The target was a restriction endonuclease, or possibly a single domain of one. Its binding site lay mainly along two helical stretches, where nonpolar side chains were interspersed with polar and charged ones.

Target sequence: MSIMWNYLDKRRATVAALKDYDGMKFIIDSYQDDLKLAREQMIGVSSPRYGFVPGGSKKDNPTEHRLLHGIDETTKLNERYQQAQLYFKWFEPAWQELSEDERFVLDVCYRTPNQSMNEGLTIVMDKYFIAKTTAYNRKNKALDHLTLLLYGSHH

Starting minibinder, 64 residues: SDEEIYRTFLSLFERYLADPDAPDSAFEGAYQLYEETFGDDPERRAVGEAKYREFEEVARRRHQ

Folding the sequences together gives this model.
């Protein structure tokens, strides 16, 4: 394995971590509502019944089936929530070590919805009165700094 | 009904506690739903808390 391949892997992972932010934030922000919905589907959804269930068998317990479904949904929600919490515990300290200018550049290039990296670079050019090549270099320096903070030495 | 849901939870807790192949996450998910549903009833909350303490002991033994 060349050292350059490992270096490019870490930079690519940093870009992915930046792009994952909105999804991870959504998981955190929606967790309580999603949990409430899972509970409501378990308890609050009842079909009208004629009082007697034809067939007579206790092997099919509709209440148990609904509870098992709700448990499965809650377990999946908890796993996703835990992964999002781990992401923020790892990502946020590194993000806060960046300068305000570094965070701005990475935010407009990678973390702004419906905005391409090139659109972000134009915003950087306009804010700092710099050429495109300078804006691009600032973006890469900020990205390399974040890569170091997230993954340690980047050689 | 409320009582049927309650007794079905208790049955599921016992099954999870008795099954060494049951993942811890299944009990945790079941307990969380139970707390959301019955946590405002002091008697049923106490029953759930007792089951959770049993689970903690069982889970600890399974990880040794």
């Amino acid at each position: 394995m060349s050292i350059m391949w490992n270096y490019l892997d870490k930079r690519r992972a940093t870009v992915a971590a930046l792009k994952d932010y909105d999804g991870m934030k959504f998981i955190i922000d929606s967790y309580q509502d999603d949990l409430k919905l899972a509970r409501e589907q378990m308890i609050g959804v009842s079909s009208p019944r004629y009082g007697f269930v034809p067939g007579g068998s206790k092997k099919d317990n509709p209440t148990e089936h609904r509870l098992l479904h709700g448990i499965d949904e809650t377990t999946k929600l908890n796993e996703r929530y835990q992964q999002a919490q781990l992401y923020f515990k790892w990502f946020e300290p590194a993000w806060q070590e960046l300068s305000e200018d570094e965070r701005f550049v990475l935010d407009v290039c990678y973390r702004t919805p419906n905005q391409s990296m090139n659109e972000g670079l134009t915003i950087v050019m306009d804010k700092y009165f710099i050429a495109k090549t300078t804006a691009y270099n600032r973006k890469n320096k900020a990205l390399d700094h974040l890569t170091l903070l997230l993954y340690g030495s980047h050689h | 009904s409320d009582e049927e849901i309650y007794r079905t939870f208790l049955s599921l807790f016992e099954r999870y506690l008795a099954d060494p192949d049951a993942p811890d996450s299944a009990f945790e998910g079941a307990y969380q739903l139970y707390e959301e549903t019955f946590g405002d009833d002091p008697e049923r909350r106490a029953v759930g808390e007792a089951k959770y303490r049993e689970f903690e002991e069982v889970a600890r033994r399974r990880h040794q």

The binder met this site with its first and second helices, and each mutant was made from the running best and compared with it. None of these binders was produced or assayed; all structures and outcomes were computed.

## Mutant 1: E36L

The E36L form of the binder was predicted to grip the target far more tightly. On helix 2, leucine kept glutamate's packing and backbone hydrogen bond with target Arg39 and also reached target Leu35. A nonpolar side chain probably suited the surface formed by Leu35 and the arginine's hydrocarbon stem. This mutant became the running best.

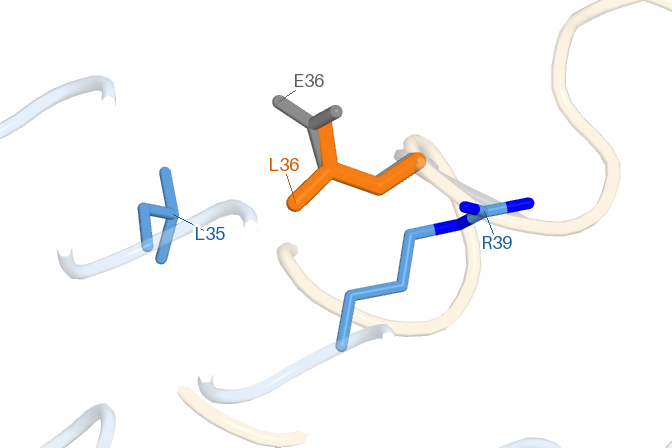
E36L beside target Leu35 and Arg39, with the old side chain in gray, the new one in orange and target residues in blue. Dashes in these pictures mark polar contacts in a single prediction; some don't hold up in repeat predictions, and the text doesn't count them.

## Mutant 2: A30L

Against the target, A30L made for a worse binder in the model. Both side chains at this helix 2 position rested against target Ile71, but with leucine present, binder Tyr16 lost its own contact with that residue. The extra bulk may have crowded the interface, and alanine was retained.

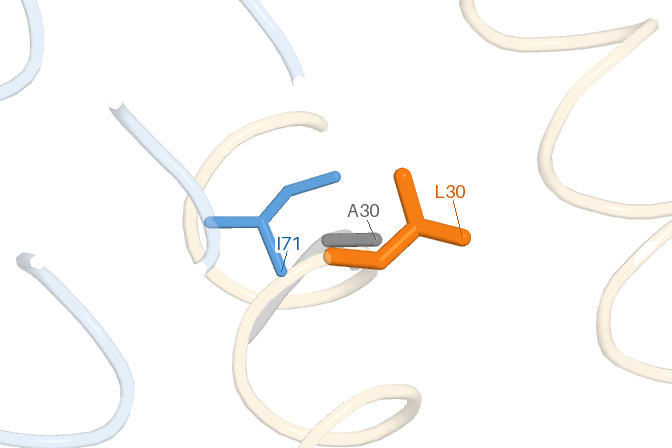
A30L beside target Ile71.

## Mutant 3: L12W and S25Y

Our calculations indicated that L12W with S25Y disfavored complex formation. On helix 1, Leu12 had touched target Glu64, Leu67 and Leu68, whereas tryptophan met only Ile71, which binder Tyr16 no longer reached. On helix 2, tyrosine replaced Ser25's backbone hydrogen bond to target Thr75 with packing. Either mutation could have been responsible, and the pair was set aside.

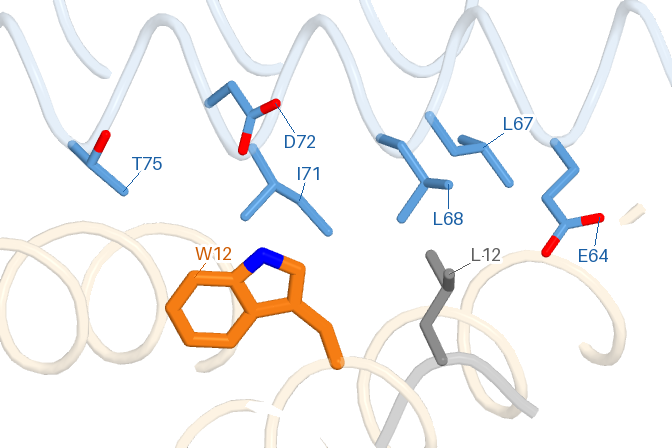
L12W among target Glu64, Leu67, Leu68 and Ile71.

## Mutant 4: Y16F

The Y16F variant was expected to bind about as well as the running best, which stayed in place. Either ring at this helix 1 position lay against target Ile71, suggesting that the tyrosine hydroxyl contributed little.

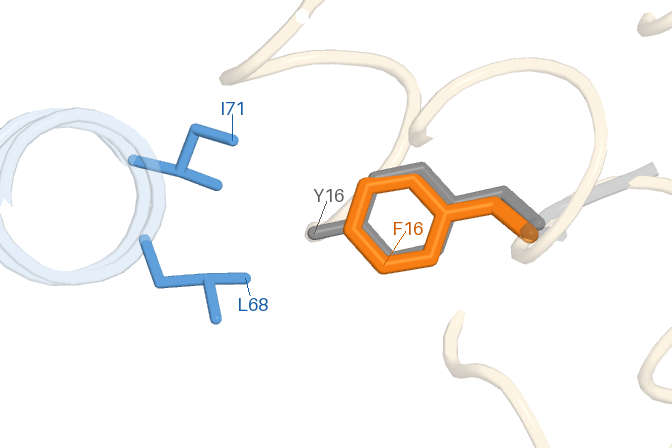
Y16F beside target Leu68 and Ile71.

## Mutant 5: E4K and F9M

The form carrying E4K and F9M was predicted to hold the target less tightly and was dropped. On helix 1, Lys4 still touched target Thr63 but lacked glutamate's hydrogen bond to it, while Met9 kept target Leu67 and lost Met42. Removing either the hydrogen-bond acceptor or the broad aromatic ring could have caused the decline.

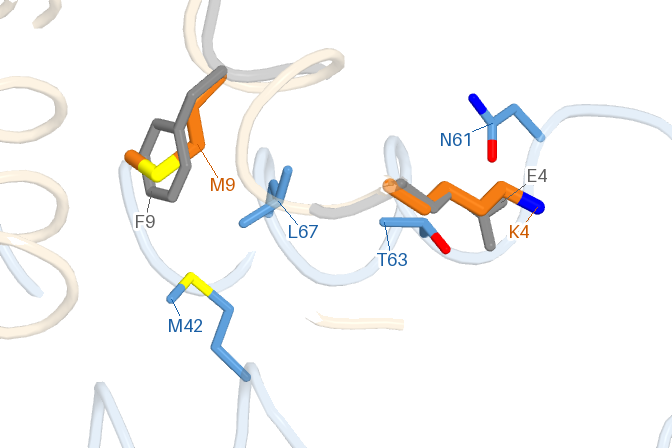
E4K and F9M with target Met42, Thr63 and Leu67.

## Mutant 6: Y16V and Q32D

Together, Y16V and Q32D made for a poorer predicted binder and were not kept. The short Val16 lost tyrosine's contact with target Ile71. On helix 2, Asp32 preserved glutamine's hydrogen bonds to target Tyr31 and Asn78 but not its packing against Leu35 and Thr74. Elsewhere, binder Ser25 shifted from target Thr75 to Asn78 and Glu79, and binder Phe9 and Leu12 lost target Met42 and Glu64, respectively. The hydrogen bonds apparently did not offset the thinner packing.

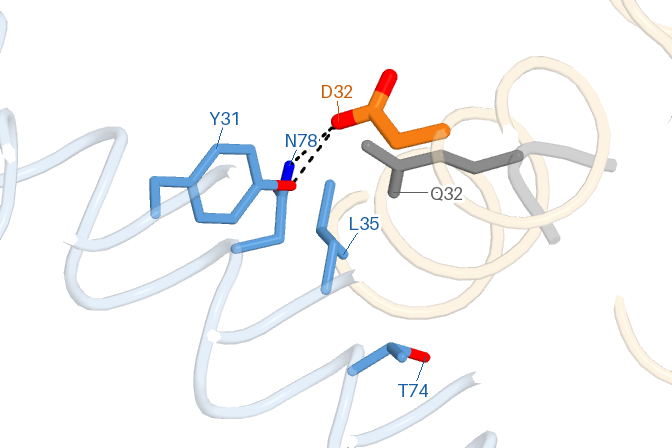
Q32D among target Tyr31, Leu35, Thr74 and Asn78.

## Mutant 7: L12Y and R15K

By our calculations, L12Y with R15K made complex formation less favorable. Lys15, on helix 1, maintained arginine's salt bridge to target Glu64, while Tyr12 kept target Leu68 but exchanged Glu64 and Leu67 for Ile71. Binder Thr8, Tyr16 and Ser25 also lost their respective contacts with target Thr63, Ile71 and Thr75. The pair may have shifted how the helices sat, and it was discarded.

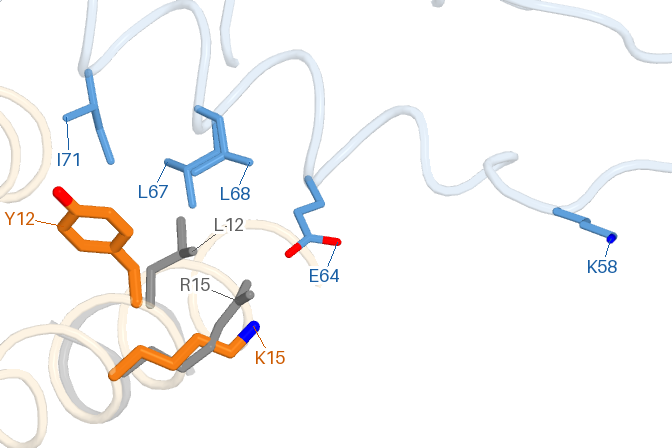
L12Y and R15K with target Glu64, Leu67, Leu68 and Ile71.

## Mutant 8: F9K and T37D

The variant with F9K and T37D was expected to bind far less avidly than the running best and was rejected. It could not be placed reliably on the target. Binder Phe9 had lain against target Met42 and Leu67, and Thr37, on helix 2, against target Ile43, so both mutations brought charge to nonpolar surfaces, where shedding water was probably costly.

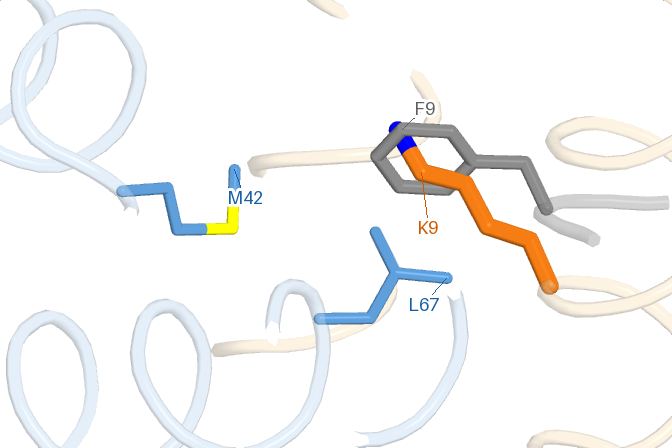
F9K with target Met42 and Leu67.

## Mutant 9: L12Y and L33Y

With L12Y and L33Y, the binder's predicted grip was far weaker. No dependable binding geometry emerged. Binder Leu33 had nestled among target Arg39, Met42, Gly70, Ile71 and Thr74, a space that plausibly could not accept tyrosine. The packing of binder Leu12 was altered too, however, so the cause was not isolated. Neither mutation was kept.

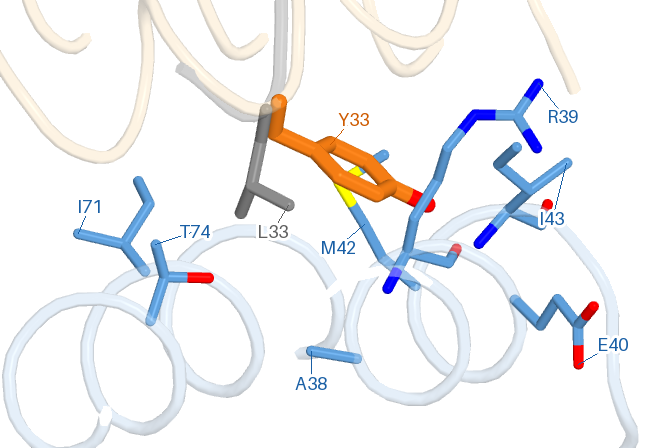
L33Y laid onto the earlier design's pose, near target Arg39, Met42, Ile71 and Thr74.

## Mutant 10: F9L

In the model, F9L made for a much worse binder. Leucine retained target Leu67 but no longer reached Met42. Nonpolar character alone seemed insufficient here, perhaps because a ring was needed to span the two target helices. Phenylalanine stayed.

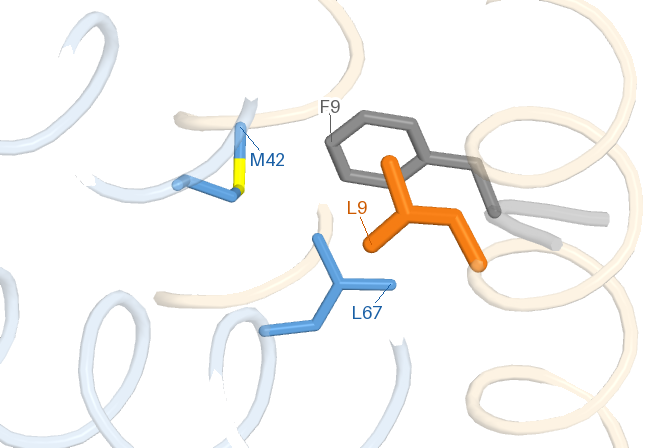
F9L beside target Met42 and Leu67.

## Mutant 11: F9Y

Our calculations indicated that F9Y strongly disfavored complex formation, and it was not adopted. Tyrosine touched target Met42 and Leu67 just as phenylalanine had, so the contacts did not explain the result. One possibility was that its hydroxyl became buried without a hydrogen-bond partner.

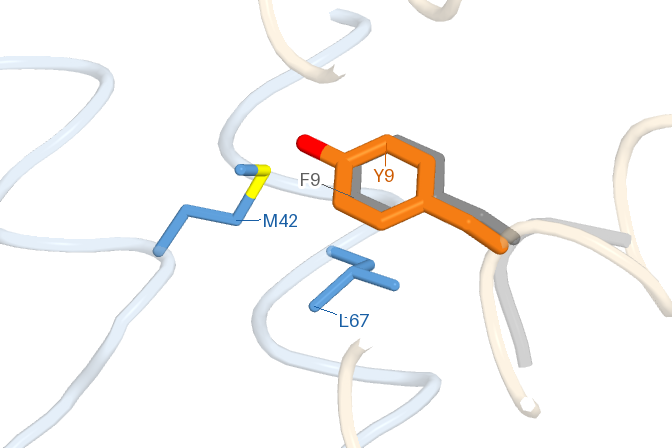
F9Y beside target Met42 and Leu67.

## Mutant 12: Y16R

The Y16R variant was predicted to bind less avidly than the running best. Where tyrosine had packed against target Ile71, arginine only grazed Leu68 and Ile71, and binder Leu33 lost target Thr74. A flexible, charged side chain probably suited this nonpolar patch less than a ring, and tyrosine remained.

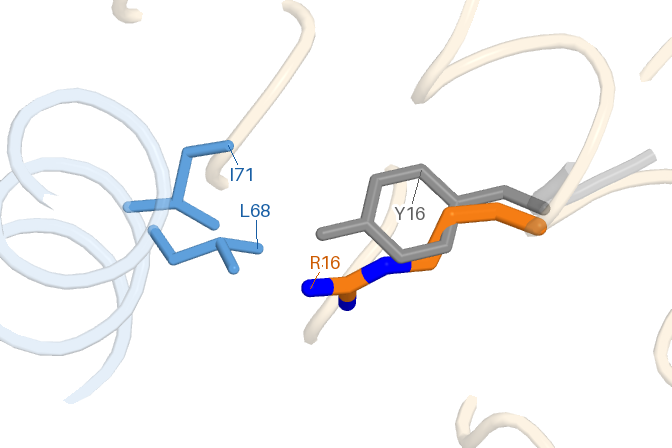
Y16R near target Leu68 and Ile71.

## Mutant 13: L12W and A26V

The form bearing L12W and A26V was computed to grip the target more tightly and became the running best. Trp12 kept target Leu67 and traded Glu64 and Leu68 for Ile71. Val26, on helix 2, merely brushed target Ile71 and Thr75, as alanine had. Binder Ile5 gained target Met42, while binder Thr8, Tyr16 and Ser25 lost their respective contacts with target Thr63, Ile71 and Thr75.

The large indole may have covered the nonpolar surface well, but neither mutation was tried alone. Because L12W had fared worse alongside S25Y, the outcome evidently depended on the accompanying mutation.

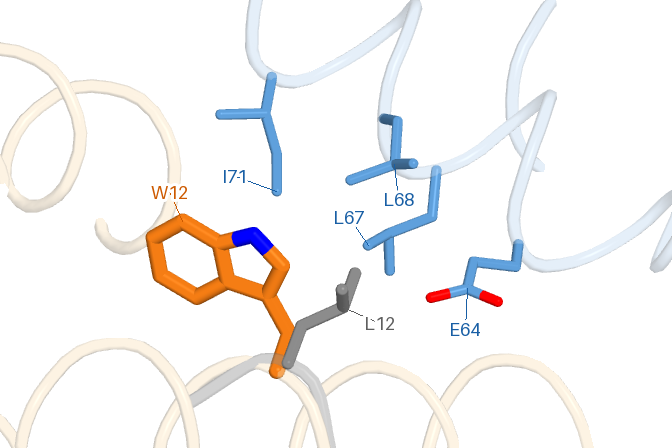
L12W with target Glu64, Leu67, Leu68 and Ile71.

## Mutant 14: L36K

Against the target, L36K made for a far worse predicted binder. Leucine had packed against target Leu35 and Arg39, whereas the mutant had no trustworthy placement. Lysine probably sacrificed that nonpolar fit while bringing positive charge close to the arginine. Leucine was retained.

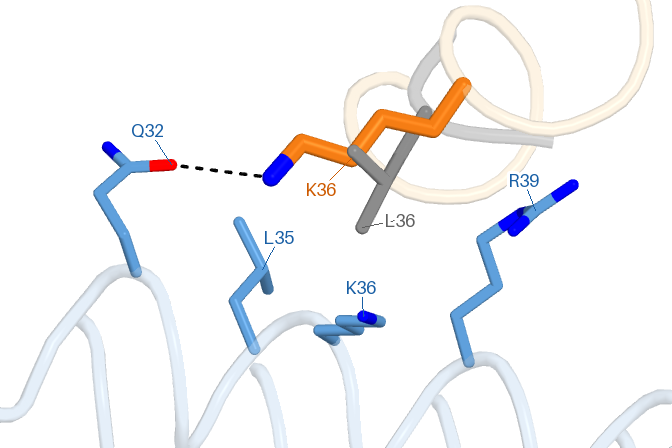
Binder mutation L36K near the target's Gln32, Leu35, Lys36 and Arg39.

## Mutant 15: G29A

Our calculations indicated that G29A favored complex formation. Gly29, on helix 2, had scarcely reached target Thr74, Thr75 and Asn78, whereas alanine settled against both threonines. Binder Leu33 gained target Thr74, although binder Ile5 and Thr37 lost target Met42. The methyl group probably filled a small gap and may also have steadied the helix. This mutant became the running best.

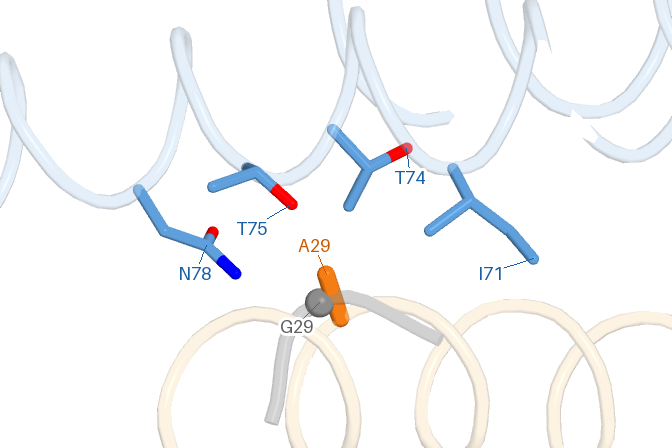
G29A near target Thr74, Thr75 and Asn78.

## Mutant 16: E4L and A30L

The variant combining E4L and A30L was expected to bind far less avidly and was dropped. Its position on the target was uncertain. Leucine could not reproduce the side-chain hydrogen bonding of binder Glu4, which had engaged target Thr63, and A30L, beside target Ile71, had already been unfavorable in an earlier background. The two effects may have compounded.

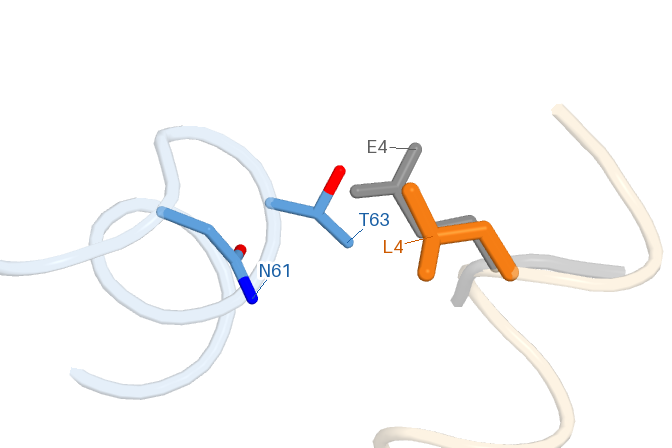
E4L near target Asn61 and Thr63.

## Mutant 17: V26R

The V26R form was predicted to grip the target about as tightly as the running best. Unlike the marginally engaged valine, arginine packed against target Ile71 and formed a salt bridge with Asp72. The cost of desolvating and ordering a long side chain may have cancelled these gains, and valine stayed.

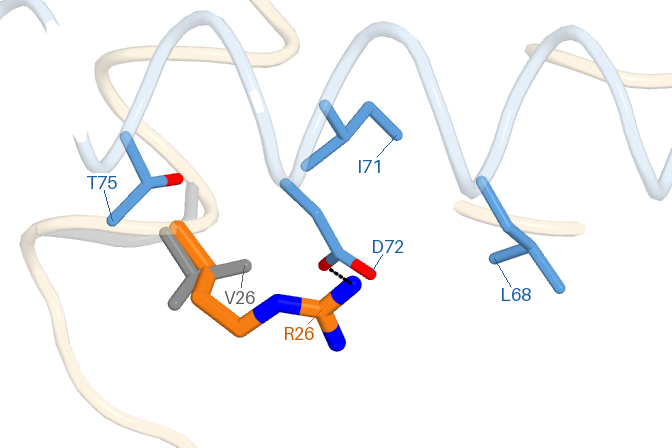
V26R with target Ile71, Asp72 and Thr75.

## Mutant 18: Q32L

In the model, Q32L made for an essentially unchanged binder and was not carried forward. Leucine kept the contact with target Leu35 but gave up the hydrogen bonds to Tyr31 and Asn78. Those bonds may have offered little net benefit, or nonpolar packing may have compensated for them.

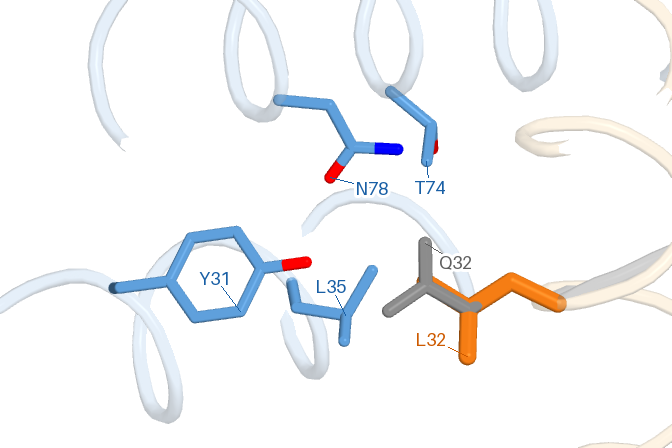
Q32L among target Tyr31, Leu35 and Asn78.

## Mutant 19: L33T and L36E

By our calculations, L33T with L36E greatly disfavored complex formation. No reliable bound arrangement was found. The smaller, polar threonine probably underfilled the space around target Met42 and Ile71, while L36E reversed the earlier favorable mutation beside target Leu35 and Arg39. Their shares of the loss could not be separated, and neither was kept.

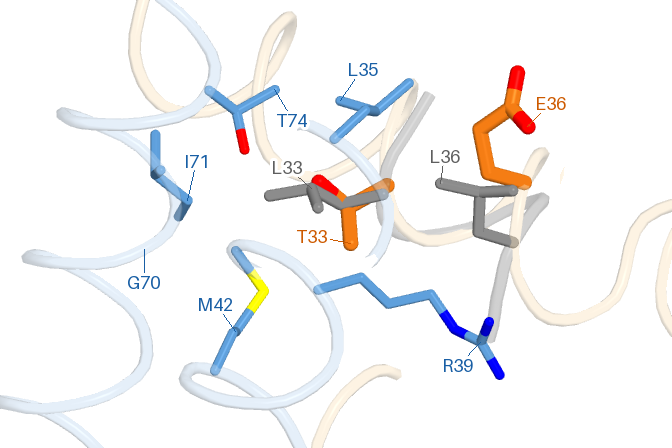
L33T and L36E with target Leu35, Arg39, Met42 and Ile71.

## The final design

The best design overall was mutant 15, which carried L12W, A26V, G29A and E36L. It was predicted to bind far better than the starting design, and its interface was modelled with confidence.

Final sequence: SDEEIYRTFLSWFERYLADPDAPDSVFEAAYQLYELTFGDDPERRAVGEAKYREFEEVARRRHQ

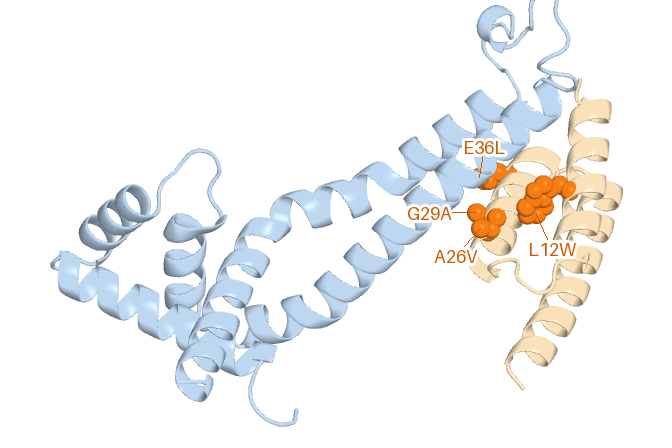
The final complex, with the target in pale blue, the binder in pale orange and side chains that differ from the start as orange spheres.

Against this target, the predictions favored a closely fitted nonpolar face. On binder helix 1, they favored phenylalanine at position 9, bridging target Met42 and Leu67, where even leucine or tyrosine was very costly. Tryptophan at position 12, against target Leu67 and Ile71, was favored when paired with A26V. Binder Glu4 and Arg15 supplied polar links to target Thr63 and Glu64, although neither was varied alone, and position 16 did best with an aromatic ring.

On helix 2, the predictions favored alanine at position 29, against target Thr74 and Thr75, and at position 30, against target Ile71. They favored leucine at position 33, between the target helices, and at position 36, beside target Leu35 and Arg39. Binder positions 26 and 32 were more permissive, accepting arginine and leucine, respectively. The changes to avoid, as modelled, were extra bulk at position 30 and charged or polar side chains at positions 9 and 36, and probably at 33.